Student: The target is an acyl carrier protein from Actinomycetes.

Target sequence: MRTTSKSAMDGVIDFLRQRSPAVDGTDWSQDLIDMRILDSLAFVEFMFLLEELSGAQIDPQMIDVENFRTLERIDRAFFGGKGT

Starting nanobody sequence: QVQLQESGGGLVQAGGSLRLSCAASGTISILSIMGWYRQAPGKERELVASIIPIGIEDYADSVKGRFTISRDNAKNTVYLQMNSLKPEDTAVYYCAVFVYSRRGGEPRKVYWGQGTQVTVSS

Tutor: All structures and binding changes here are predictions from a computational model, not measurements.

Student: Numbering each chain sequentially, is the binder variant I54P+S101R expected to keep, gain or lose binding?

Tutor: Likely to keep it, so the starting design remains the parent. In CDR2, proline covers the same mostly hydrophobic target patch as isoleucine: F43, I63, D64, V65 and F68. Position 101 in CDR3 only grazes target F48 either way. Binder D58 gains hydrogen bonds to target S40 while binder R102 loses its salt bridge to target E51, and such shifts may cancel out.

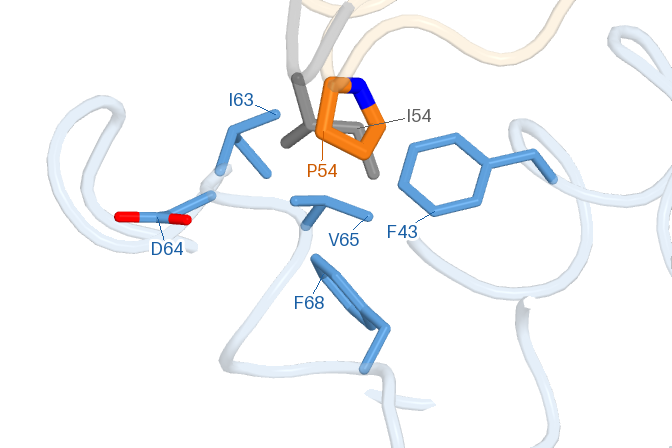
I54P beside target F43, I63, V65 and F68, with the old side chain gray, the new one orange and target residues blue. Throughout, dashed lines are the polar contacts of just the one model drawn; the description keeps to bonds found in a majority of the models.

Student: If we introduce I30N+Y100F, should we expect the binder to improve?

Tutor: No, expect a decline. In the parent, I30 in CDR1 rests against target I58 and I63, and Y100 in CDR3 against target L41, V44 and F48. The variant has no reliable placement. A polar asparagine may suit those isoleucines poorly, or the tyrosine hydroxyl may matter.

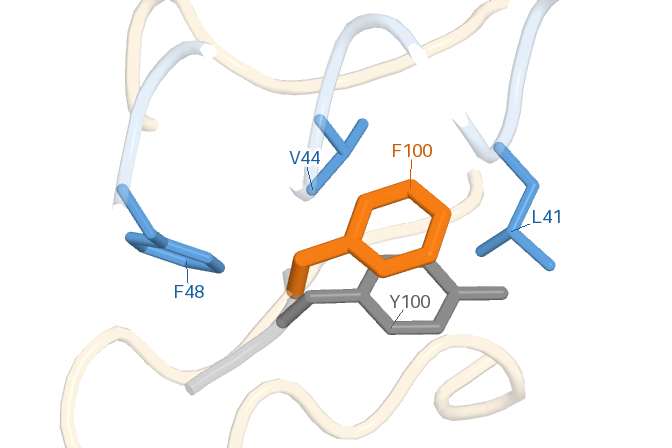
Y100F with target L41, V44 and F48.

Student: Which direction does the predicted affinity move with I54T+Y100L+S101N?

Tutor: Downward, and the model cannot settle on a binding arrangement. Threonine brings a hydroxyl to the patch around target F43 and F68, while leucine removes the ring that lies against target L41, V44 and F48. Either could weaken the packing, and S101N may contribute too.

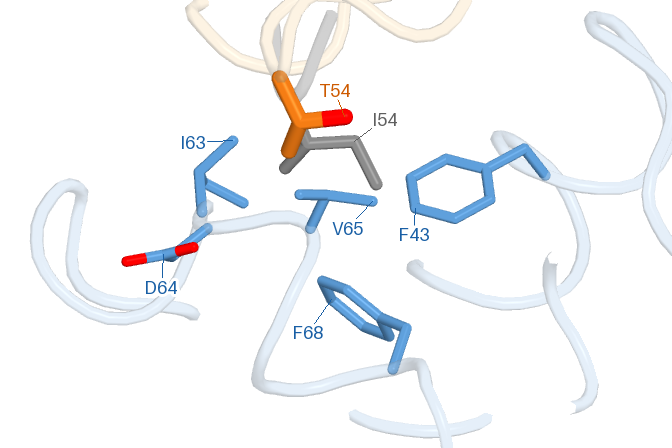
I54T with target F43, I63, V65 and F68.

Student: In what direction, if any, would I54N+S101V move binding?

Tutor: Downward, by prediction, with no dependable complex to inspect. Binder S101 hardly contacts the target, whereas I54 touches a broad nonpolar surface. I suspect the asparagine, since burying an amide without hydrogen bond partners is costly, but the valine is not cleared.

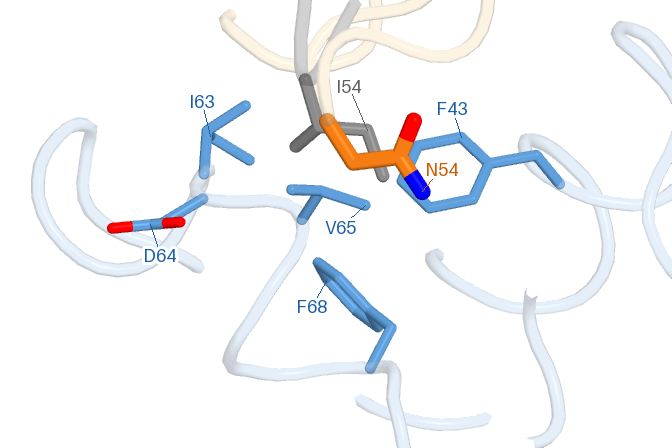
I54N with target F43, I63, V65 and F68.

Student: Any binding penalty from L31M+I56Y?

Tutor: None; it's a large predicted bonus, and this variant becomes the parent. In CDR1, the flexible methionine keeps leucine's contacts with target M47 and F48 and also reaches V44 and E51. In CDR2, I56 only brushes target S40, but tyrosine packs against the target's I33, L38, F43 and V65 and hydrogen bonds to the L38 backbone.

Nearby, binder I54 gains a backbone hydrogen bond with target V65, and binder S50 bonds to target S40, although the binder's R102 salt bridge goes. Tyrosine's combination of a broad ring and a polar tip seems well suited here, but the two substitutions share the credit.

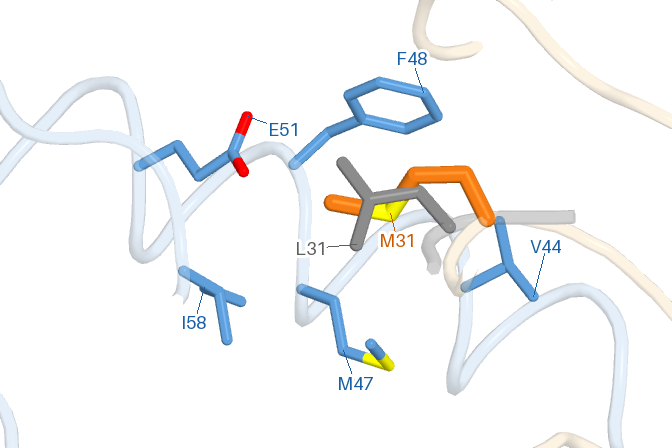
L31M with target V44, M47, F48 and E51.

Student: Would you expect P53T+Y56T+G104L to help this binder engage the target?

Tutor: No, it should hinder engagement severely, and no convincing pose emerges. Binder P53 and G104 only skim target I63 and E45, respectively. Threonine is probably too short to replace Y56's packing and its bond to target L38, though exchanging a proline and a glycine could also reshape the loops.

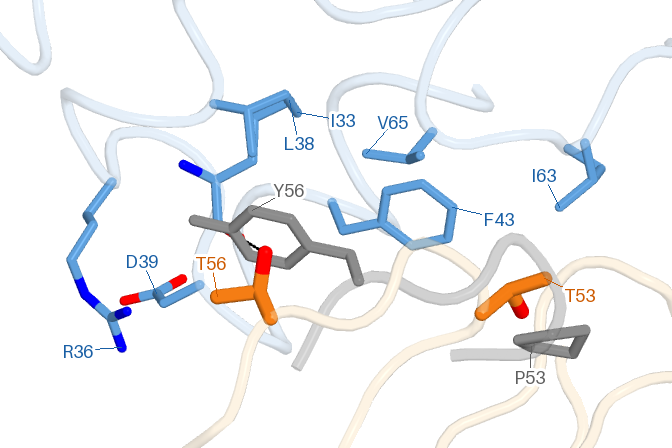
Y56T and P53T with target I33, L38, F43, I63 and V65.

Student: Is I33V+S101F+R103F expected to keep, gain or lose binding?

Tutor: Likely to lose a great deal. The parent's R103, in CDR3, lies along target E45, F48 and L49 and forms a salt bridge with E52. Phenylalanine touches only E52 and cannot pair with its charge. Shortening binder I33 in CDR1 gives up target L41, and F101 adds no real contact. The backbone bond to target V65 also disappears, so several losses may add up.

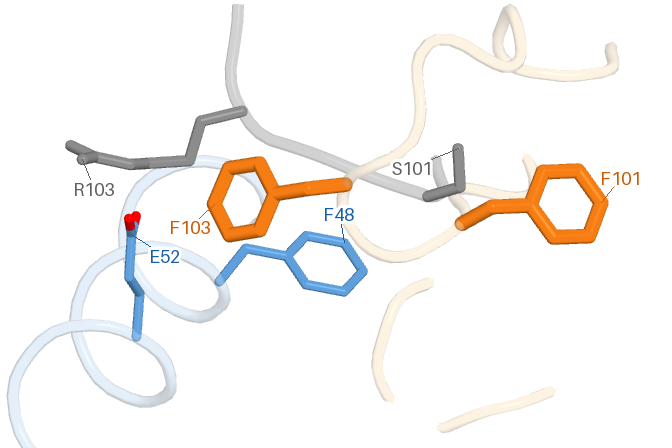
R103F and S101F with target F48 and E52, the old binder laid onto the new pose.

Student: If we introduce M31L+I54H, should we expect an improvement?

Tutor: No, expect a steep decline, with no trustworthy pose. Reverting to leucine may give up M31's reach to target V44 and E51. Yet the starting design docks with leucine, which suggests that the bulky, polar histidine fits poorly among target F43, M47, I63 and F68.

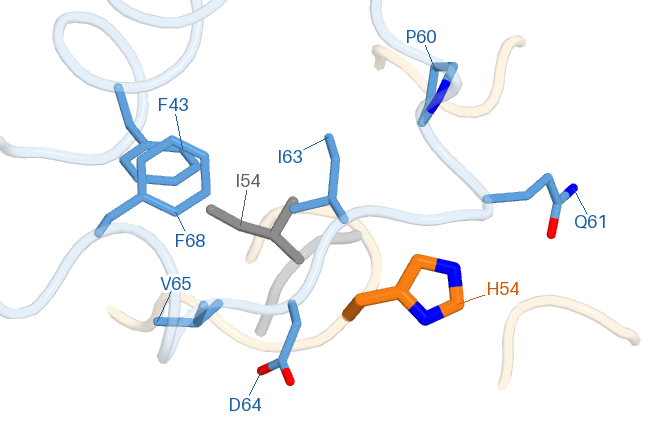
I54H with target F43, P60, I63, V65 and F68.

Student: Which way does the modelled affinity move with Y56N+S101D+R102N?

Tutor: Sharply downward, and the binder's position becomes uncertain. Asparagine lacks the ring that Y56 sets against target L38 and F43. The two CDR3 positions scarcely touch target F48, but their substitutions make the loop more negative near target E45, E51 and E52, which could add repulsion.

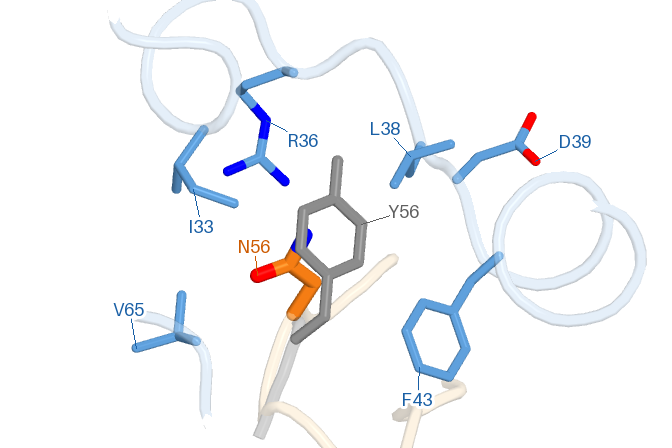
Y56N with target I33, L38, F43 and V65.

Student: In what direction, if any, would S32Y+S101F move binding?

Tutor: Far downward, the model predicts. Binder S32 grazes target V44, and tyrosine there finds no stable contact, while F101 stays as marginal to target F48 as serine. Meanwhile CDR2 loses its hydrogen bonds to the backbone of target L38 and V65. The added bulk may disturb how the binder sits.

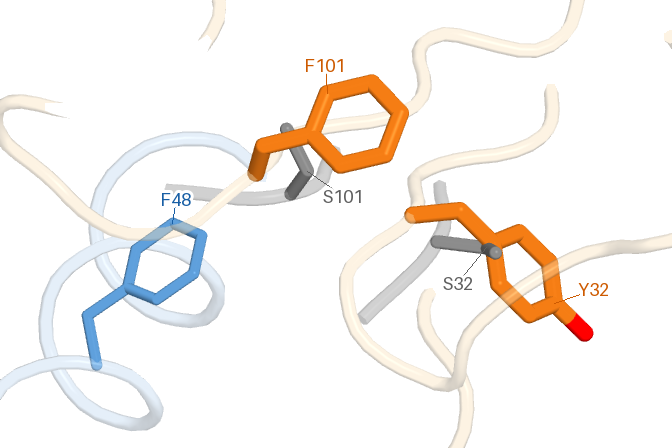
S101F and S32Y with target F48.

Student: Any binding penalty from I54M+S101W?

Tutor: Yes, a heavy predicted penalty. Methionine keeps the backbone bond to target V65 and reaches P60, but leaves F43. Tryptophan still only brushes target F48. The binder's CDR1 also loses contacts with target L41, E51 and I58, so one or both larger side chains may be nudging it out of place.

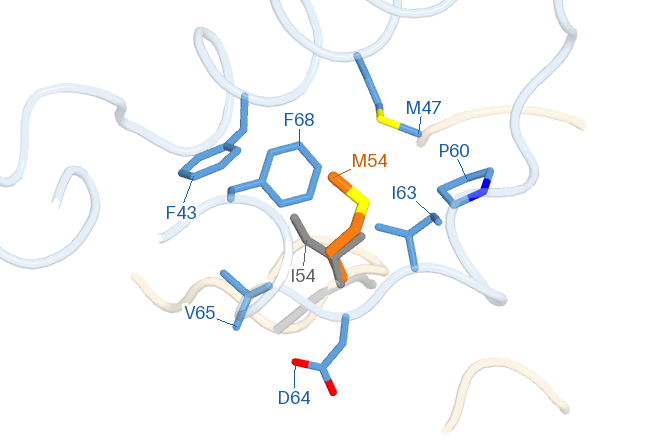
I54M with target F43, M47, P60, V65 and F68.

Student: Would you expect S32T+S101N to help engagement?

Tutor: No, it should hinder it. These positions remain at the fringe of target V44 and F48, and the only contact lost is between binder D58 and target D39. The contacts don't really explain this decline.

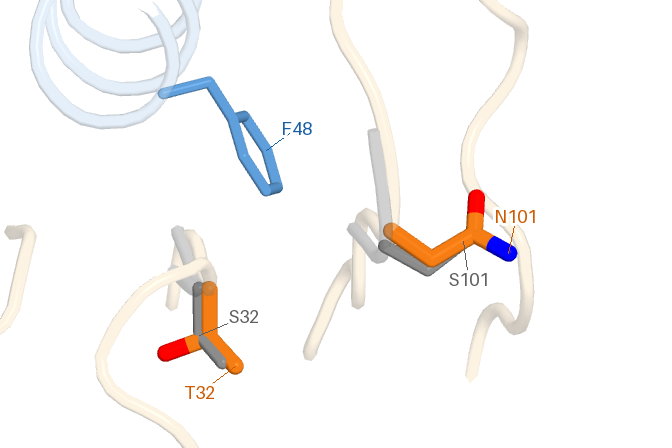
S101N and S32T with target F48.

Student: Should D58R+R102I keep, gain or lose binding?

Tutor: Likely to lose much of it, with no well-defined complex. In the parent, D58 in CDR2 sits against target D39, and R102 barely reaches target F48. Arginine near an aspartate looks attractive, but its length may be hard to accommodate, and R102I removes a positive charge near an acidic helix. The cause remains unclear.

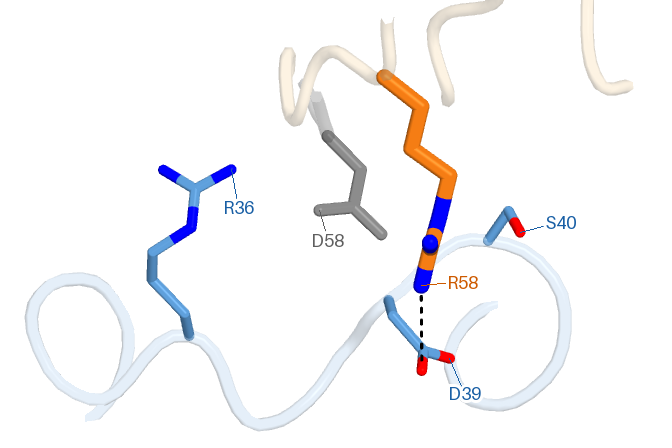
D58R with target R36, D39 and S40.

Student: If we introduce I30V+S50T, should the binder improve?

Tutor: Yes, improvement is expected, and this becomes the parent. Binder I30 touches target M47, I58, P60 and I63, whereas valine keeps only P60. In CDR2, threonine preserves serine's hydrogen bond to target S40 while adding a methyl group. Binder I52 gains packing on target S40 and V44, though other CDR2 packing on target L38, D39 and I63 drops away. A better fit around S40 is plausible, but the contacts explain the gain only partly.

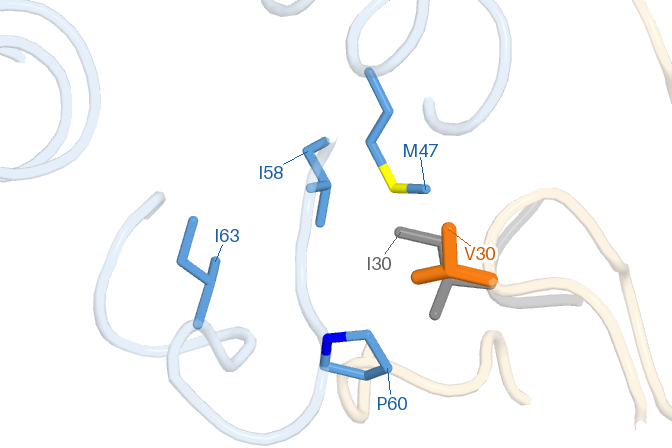
I30V with target M47, I58, P60 and I63.

Student: Which direction does the computed affinity move with I33A+E57Y?

Tutor: Steeply downward. Binder I33 packs against target S40, L41 and V44, while alanine hardly reaches that surface, and binder Y100 loses L41 too. Position 57 keeps its backbone hydrogen bond to target R36 with either side chain. A gap left by alanine is therefore the likelier cause, although it is not tested alone.

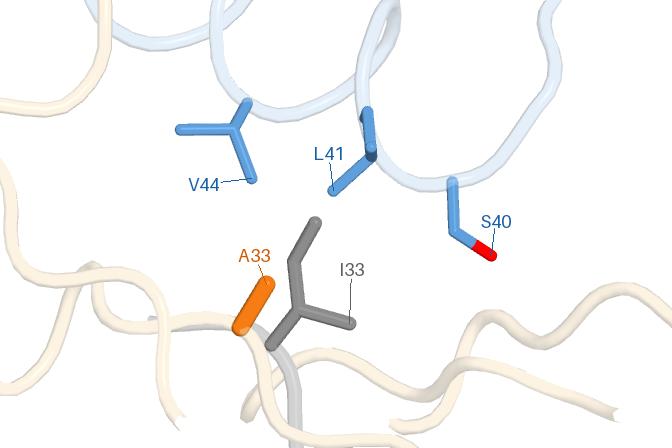
Binder I33A with target S40, L41 and V44.

Student: In what direction, if any, would P53I+I54V+E57T move binding?

Tutor: Upward, by prediction, and all three substitutions are kept. Binder P53 has no consistent target contact, but isoleucine packs against target P60. V54 retains target M47, D64, F68 and the backbone bond with V65, trading F43 for I63. T57 gives up the bond to target R36. The new nonpolar contact may outweigh that loss, but no substitution is isolated.

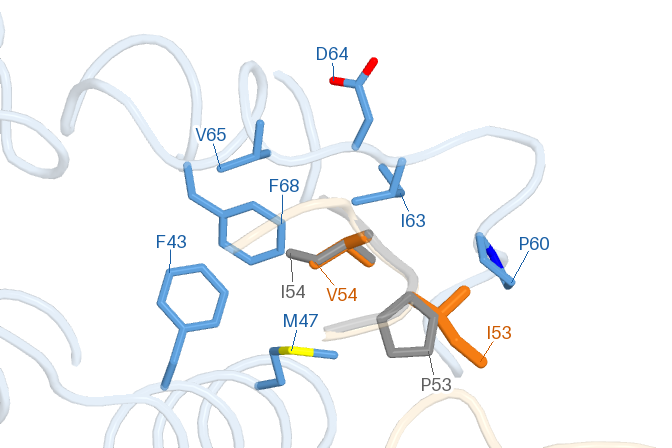
I54V and P53I with target F43, M47, P60, I63, V65 and F68.

Student: Which design comes out best overall?

Tutor: The one carrying I30V+L31M+S50T+P53I+I54V+I56Y+E57T. It is predicted to bind far better than the start, with a confidently modelled interface.

Final sequence: QVQLQESGGGLVQAGGSLRLSCAASGTISVMSIMGWYRQAPGKERELVATIIIVGYTDYADSVKGRFTISRDNAKNTVYLQMNSLKPEDTAVYYCAVFVYSRRGGEPRKVYWGQGTQVTVSS

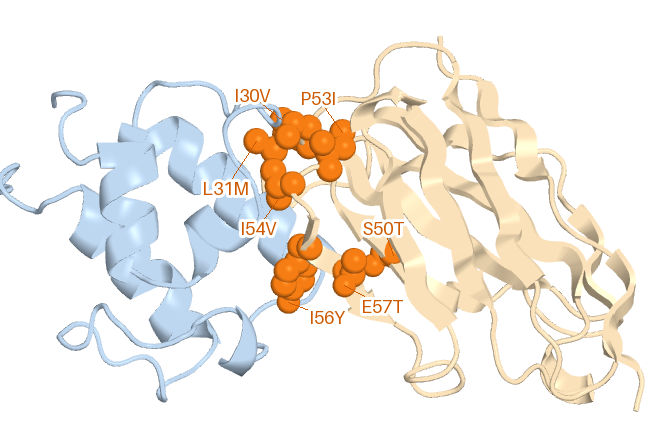
The whole final complex, with the target pale blue, the binder pale orange and side chains that differ from the start as orange spheres.

Student: What does this target want from a binder?

Tutor: The predictions favor nonpolar coverage of the target helix running through L41, F43, V44, M47 and F48. The binder supplies it with a flexible M31, branched I33 and I52, and aromatic Y100. Binder V30 and I53 cover target P60, and position 54 seems to suit a compact nonpolar residue whose backbone can pair with target V65.

They also favor a few polar anchors: tyrosine at binder position 56, both packing and bonding to the target's L38 backbone; a small hydroxyl side chain at 50 for target S40; and arginine at 103 for target E52.

They disfavor variants with polar or longer side chains at binder position 54, smaller ones at 33 or 56, added bulk at 32, aromatics at 101, or no charge at 103. Because every variant combines substitutions, each of these preferences is an inference.